# Fitting a minibinder to the helical face of GrpE

The binder covers a mostly helical surface of the GrpE protein from Oscillospiraceae, where nonpolar side chains lie among charged and polar ones, beside a short loop.

Target sequence: MTAPQTEQEEAVNETPDAADEMRAQLEALKKENEELSDRLYRTAAEFDNYKKRTAKEKQELSSFAKGVCIKEMLTASDNFERALGVPCKDEEFKKGMEMIFNQLCEAFSRVGVKEIEALGNPFDPNFHHAIKQVEDESFGENIVCEVLQKGYELDGHVIRHAMVVVANP

Starting binder, a three-helix miniprotein of 80 residues: DDDDDDDDDEEEIFELAAEIAEETGDFLKKAYAGKGNRKSLVEFGALFLKAIKLLDDPNSDDEELLSVFKKMNKILKKAQ

The predicted pose of the binder on its target:
Amino acid sequence: MTAPQTEQEEAVNETPDAADEMRAQLEALKKENEELSDRLYRTAAEFDNYKKRTAKEKQELSSFAKGVCIKEMLTASDNFERALGVPCKDEEFKKGMEMIFNQLCEAFSRVGVKEIEALGNPFDPNFHHAIKQVEDESFGENIVCEVLQKGYELDGHVIRHAMVVVANP
Amino acid sequence: DDDDDDDDDEEEIFELAAEIAEETGDFLKKAYAGKGNRKSLVEFGALFLKAIKLLDDPNSDDEELLSVFKKMNKILKKAQ
Repeated sequence: MTAPQTEQEEAVNETPDAADEMRAQLEALKKENEELSDRLYRTAAEFDNYKKRTAKEKQELSSFAKGVCIKEMLTASDNFERALGVPCKDEEFKKGMEMIFNQLCEAFSRVGVKEIEALGNPFDPNFHHAIKQVEDESFGENIVCEVLQKGYELDGHVIRHAMVVVANP
Repeated sequence: DDDDDDDDDEEEIFELAAEIAEETGDFLKKAYAGKGNRKSLVEFGALFLKAIKLLDDPNSDDEELLSVFKKMNKILKKAQ
């Protein structure tokens, strides 16, 4: 039994040589890579199409969800307003931020947010929360004499009461 | 796997809105008083305006609003 002939027949018939095996592995890896890439692109495209089809359904964002987001943005807007009261030596920067704040106020108005008119009006617990009470002869009875935090309504509903000081309750 | 994307987006939007509300005050005071990054303040203001505009747009999708809120929150986190 000659090892060269047996080895050659086994290598040819049962175990491919190293070059053929490497080529087969390379082709298999290339094909798998292409298949994975194709699956990735198809999945991404299907996900994008699903998102587009459901875009109409997202228009159903409820008035409640809109109100929750607007209320949080109004809280941030209050902090924006307070920051404008802090001294700033860069007058151009201050003017720029004041313009942005005015644009925010205008944008809230377009959404349907309306400030609750409190100052100088009779106290109304449906719209106002009395934080403090004072006696002040310059005001009538049960009159809001100071607004500590602005209140807002959206689409006919109070989303935040005005926090006020009431004179002569 | 991909059936609950809309529910996750809406919940994340509410969470980000609350975080923005909580953190905006300190961020703005520091930046406006010259103690923070003023470029980031201007960017934050522009994103804020865009978010309100998207909330007013019945044709906008939650993905765009979520992207804006993520950018706003990233600015707030970097300023901490």

Nothing here was measured; every structure and every effect on binding is a prediction. Each variant makes one swap in the baseline, the best design up to that point.

## The outskirts and the central patch

Binder Asp62, in helix 3, has no stable contact with GrpE. D62N would impair recognition of the target: true? Not true; predicted recognition stays steady. Asn62 makes no lasting contact either, so this charge seems to matter little.

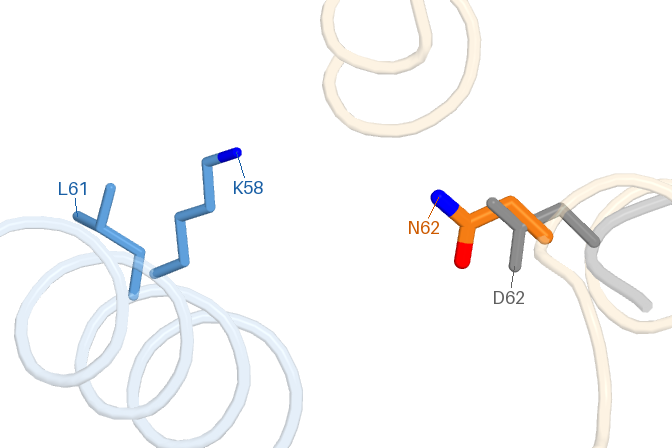
D62N near target Lys58 and Leu61, with the old side chain gray, the new one orange and target residues blue. Only one of the repeated predictions is pictured each time, with dashes for its possible hydrogen bonds; only those that persist from model to model count as bonds in the text.

Binder Phe48, in helix 2, rests against target Met73, Ala76, Leu104 and Phe108. Would swapping in F48N be an upgrade? No, a large predicted downgrade. The variant cannot be placed reliably on GrpE, probably because a small amide fills this broad, oily patch poorly.

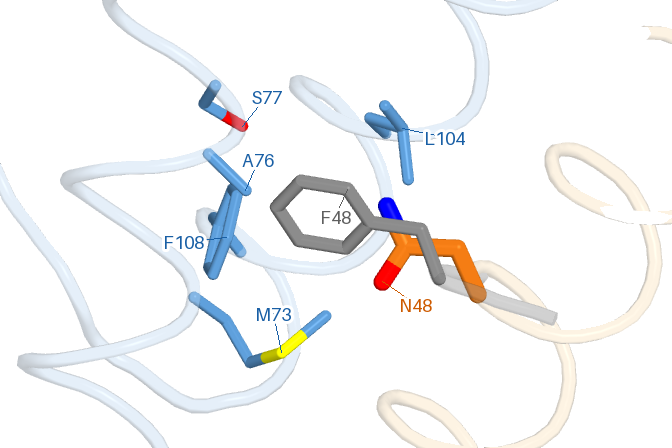
F48N with target Met73, Ala76, Ser77, Leu104 and Phe108.

Binder Lys29, in helix 1, just grazes target Arg82 and Ala83. True or false: K29L would favor binding. True; predicted binding improves, and this variant becomes the baseline. Leu29 only brushes target Val86, while binder Leu28 gains contact with target Met97. Removing a positive charge near Arg82 may help, as may leucine's preference for helices.

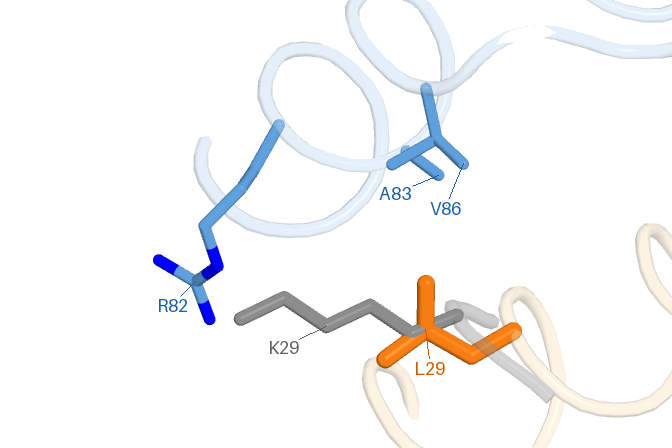
K29L with target Arg82, Ala83 and Val86.

Binder Phe48 now touches target Phe80 as well as its earlier partners. Does F48M cost us anything? No cost; computed binding holds, though the baseline keeps phenylalanine. Met48 retains Met73, Ala76 and Leu104 and adds Ser77, but loses both target phenylalanines. A flexible, nonpolar chain can apparently stand in for the ring.

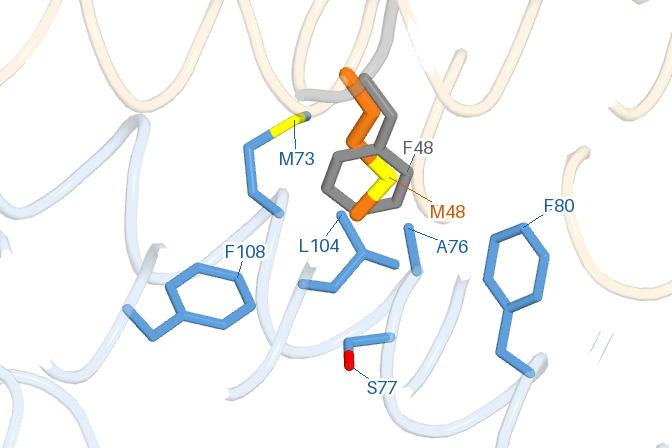
F48M with target Met73, Ala76, Ser77, Phe80, Leu104 and Phe108.

Binder Thr24, in helix 1, lies against target Ala76 and Phe80. True or false: with T24V, the binder no longer binds as well as the baseline. True, it is predicted to bind less well. Val24 keeps only Ala76, although binder Leu29 settles against target Val86. Valine is shaped much like threonine, so the missing hydroxyl may be the cause.

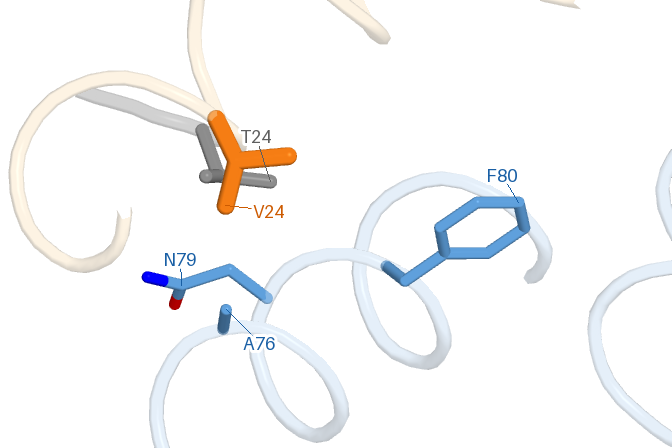
T24V with target Ala76, Asn79 and Phe80.

## The two ends of the site and the helix 1 flank

Binder Arg38, in helix 2, leans on target Phe93, and in the starting design it also formed a salt bridge with target Asp90. R38D would impair recognition: true? True, predicted recognition suffers greatly. Asp38 still touches Phe93, but binder Leu28 loses target Met97. A negative charge near Asp90 is probably repelled.

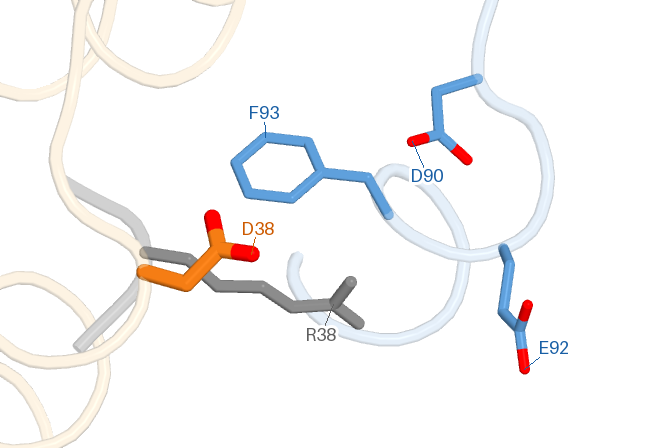
R38D with target Asp90, Glu92 and Phe93.

At the other end of helix 2, binder Leu55 sits against target Cys69 and Ile70. Suppose someone swapped in L55K: would that be an upgrade? No, modelled binding drops sharply. No dependable bound arrangement emerges, and the likely problem is pressing a charge against nonpolar partners.

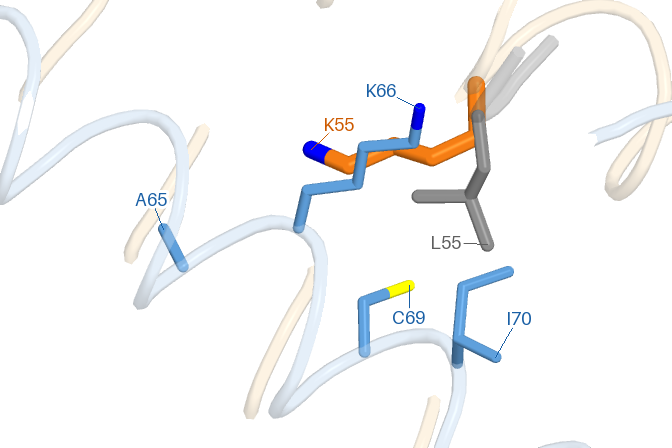
L55K with target Ala65, Lys66, Cys69 and Ile70.

Binder Ala21, in helix 1, nestles against target Glu72 and Thr75 and has a backbone hydrogen bond with target Asn79. True or false: A21L would favor binding. False; it is predicted to disfavor binding strongly. The binder's position becomes uncertain, which suggests that the helices pass too closely here to admit leucine.

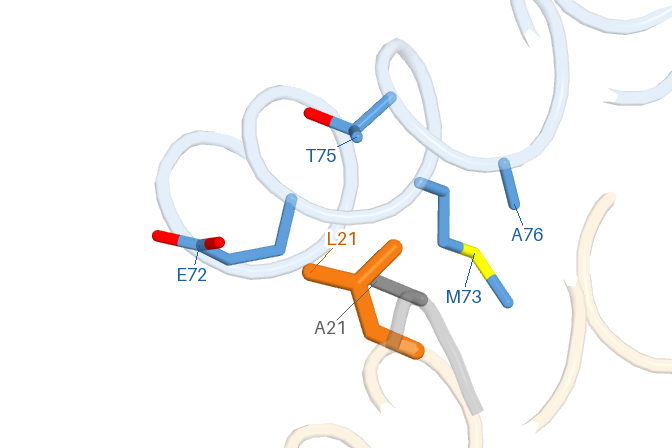
A21L with target Glu72, Met73, Thr75 and Ala76.

Does L55Q, which gives the binder an uncharged amide in place of the leucine on target Cys69 and Ile70, cost us anything? Yes, much of the predicted binding is lost. Again there is no trustworthy placement. Polarity alone, without a charge, seems enough to spoil this contact.

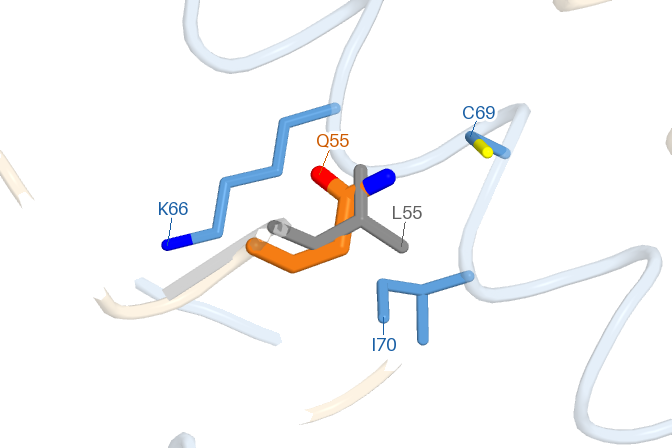
L55Q with target Lys66, Cys69 and Ile70.

T24N replaces the binder threonine lying on target Ala76 and Phe80. True or false: the binder no longer matches the baseline. False; it is expected to bind about as well, and the baseline stands. Asn24 loses Phe80 but still touches Ala76, and hydrogen-bonds to that residue's backbone and to target Asn79. Binder Phe48 gains target Ser77, while binder Leu28 loses target Met97. Valine also lost Phe80, so the new hydrogen bonds may be what compensates.

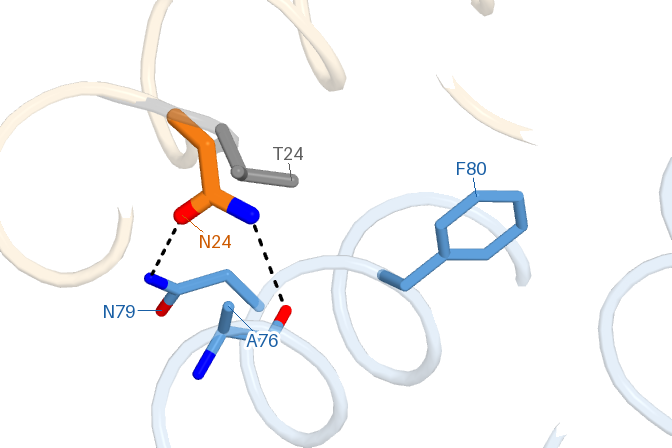
T24N with target Ala76, Asn79 and Phe80.

L55D puts an acid in place of the binder leucine that covers target Cys69 and Ile70. This would impair recognition: true? True, and the computed loss is large. Asp55 leaves both partners for target Lys66 and Met73. Even a neighboring lysine does not rescue it, so all three swaps here point to a need for a nonpolar side chain.

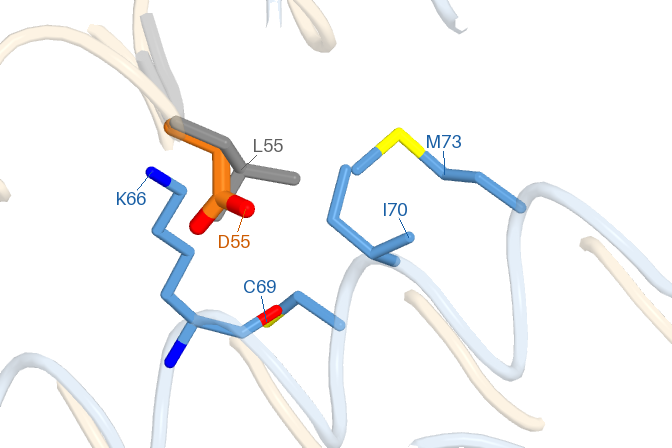
L55D with target Lys66, Cys69, Ile70 and Met73.

## Around target Phe93 and Leu104

Binder Leu41, in helix 2, presses on target Phe93 and Met97. Would swapping in L41G be an upgrade? Yes, a predicted upgrade, and it joins K29L in the baseline. Gly41 hardly reaches Met97, but binder Val42 takes over both partners, and binder Phe48 gains target Ser77. Meanwhile, binder Ala21 loses its hydrogen bond with Asn79, Leu28 loses Met97, and Leu55 loses Ile70. Glycine usually weakens a helix, but removing bulk may let this one seat differently. The mixed contact changes do not settle the reason.

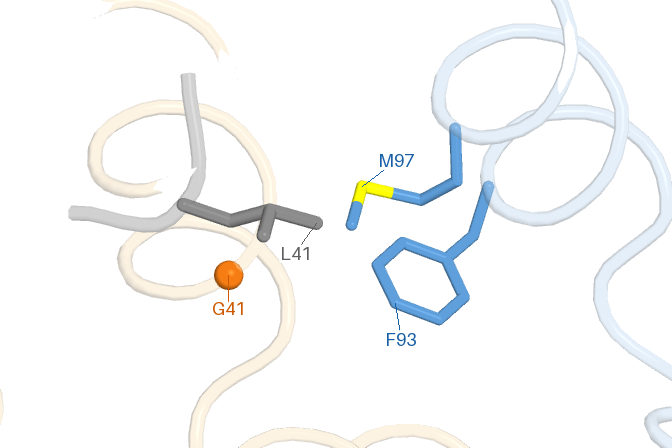
L41G with target Phe93 and Met97.

Binder Leu49, also in helix 2, contacts target Gln103 and Leu104. True or false: L49E would favor binding. False; modelled binding is far weaker. Glu49 keeps only Gln103, binder Phe48 loses target Phe108, and binder Lys53 comes near the like-charged target Arg110. The Ala21–Asn79 and Leu55–Ile70 contacts return, but that is not enough. A carboxylate is probably a poor cover for Leu104.

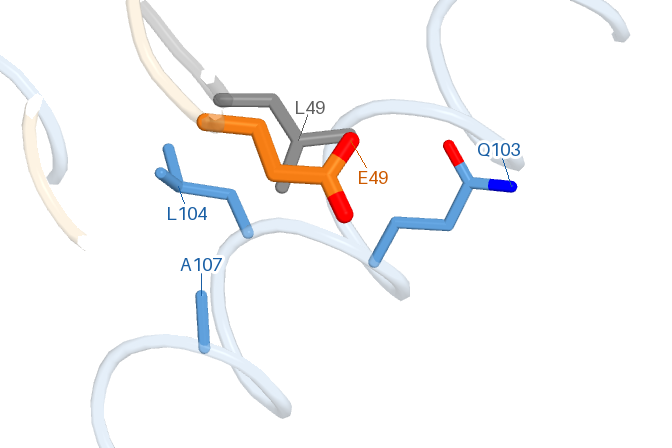
L49E with target Gln103, Leu104 and Ala107.

Binder Phe48 now spans target Met73, Ala76, Ser77, Phe80, Leu104 and Phe108. Does F48Y cost us anything? Yes, predicted binding weakens. Tyr48 hydrogen-bonds to the backbone of Met73 and Ser77 but loses Phe80 and Phe108. Binder Ile52 loses Leu104, while binder Leu55 regains target Ile70. Methionine gave up the same two rings without penalty, so the likelier trouble is fitting a hydroxyl into a nonpolar pocket.

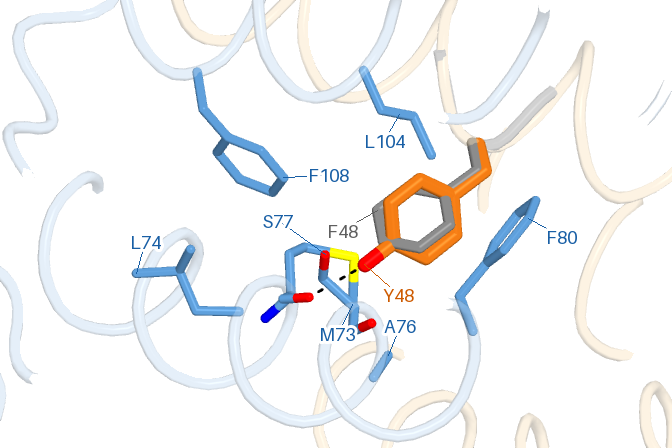
F48Y with target Met73, Leu74, Ala76, Ser77, Phe80, Leu104 and Phe108.

Binder Ala31, in helix 1, scarcely meets target Phe93. True or false: with A31E, the binder no longer binds as well as the baseline. False; it is predicted to bind about equally, and the swap is not kept. Glu31 lies against Phe93 and binder Leu28 gains target Ala83, while binder Val42 loses target Met97. These changes may simply cancel out.

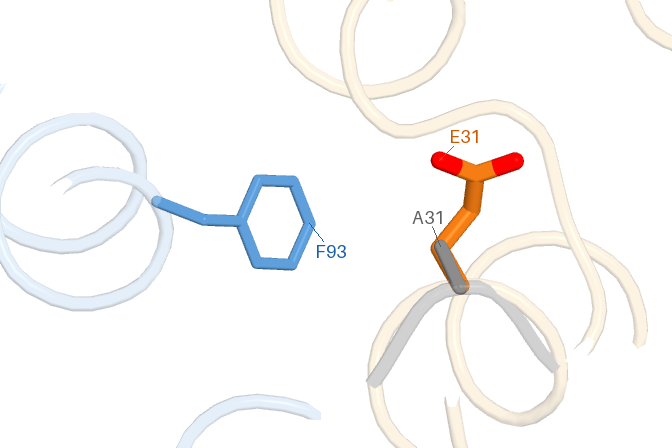
A31E with target Phe93.

## What the GrpE surface asks of a binder

The best design carries K29L/L41G. It has a confidently modelled interface and is predicted to bind far better than the starting binder.

Final sequence: DDDDDDDDDEEEIFELAAEIAEETGDFLLKAYAGKGNRKSGVEFGALFLKAIKLLDDPNSDDEELLSVFKKMNKILKKAQ

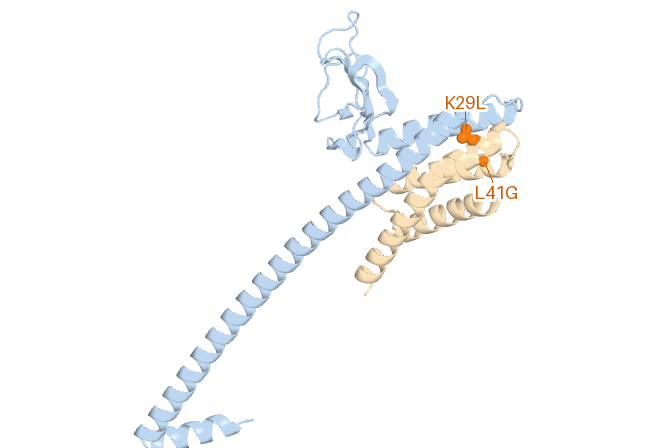
The final complex, with GrpE pale blue, the binder pale orange and the side chains changed by K29L/L41G as orange spheres.

The predictions favor a nonpolar stripe along binder helix 2. Position 48 suits phenylalanine or methionine, facing target Met73, Ala76 and Leu104. Leucine suits position 49, on target Leu104, and position 55, on target Cys69. Every polar or charged replacement tried at these three positions weakens predicted binding. Near the target's loop, the favored arrangement is Arg38 paired with target Asp90, and Gly41 leaving Val42 to cover target Phe93 and Met97.

On binder helix 1, the predictions favor small alanine at 21, threonine or asparagine at 24, and leucine over lysine at 29. Positions 31 and 62 tolerate the swaps tried. Binder Phe14, Tyr32 and Ile52 also make broad contacts, though no variant tests them. Beyond keeping the stripe nonpolar, the predictions argue against bulk at 21, valine at 24 and an acid at 38.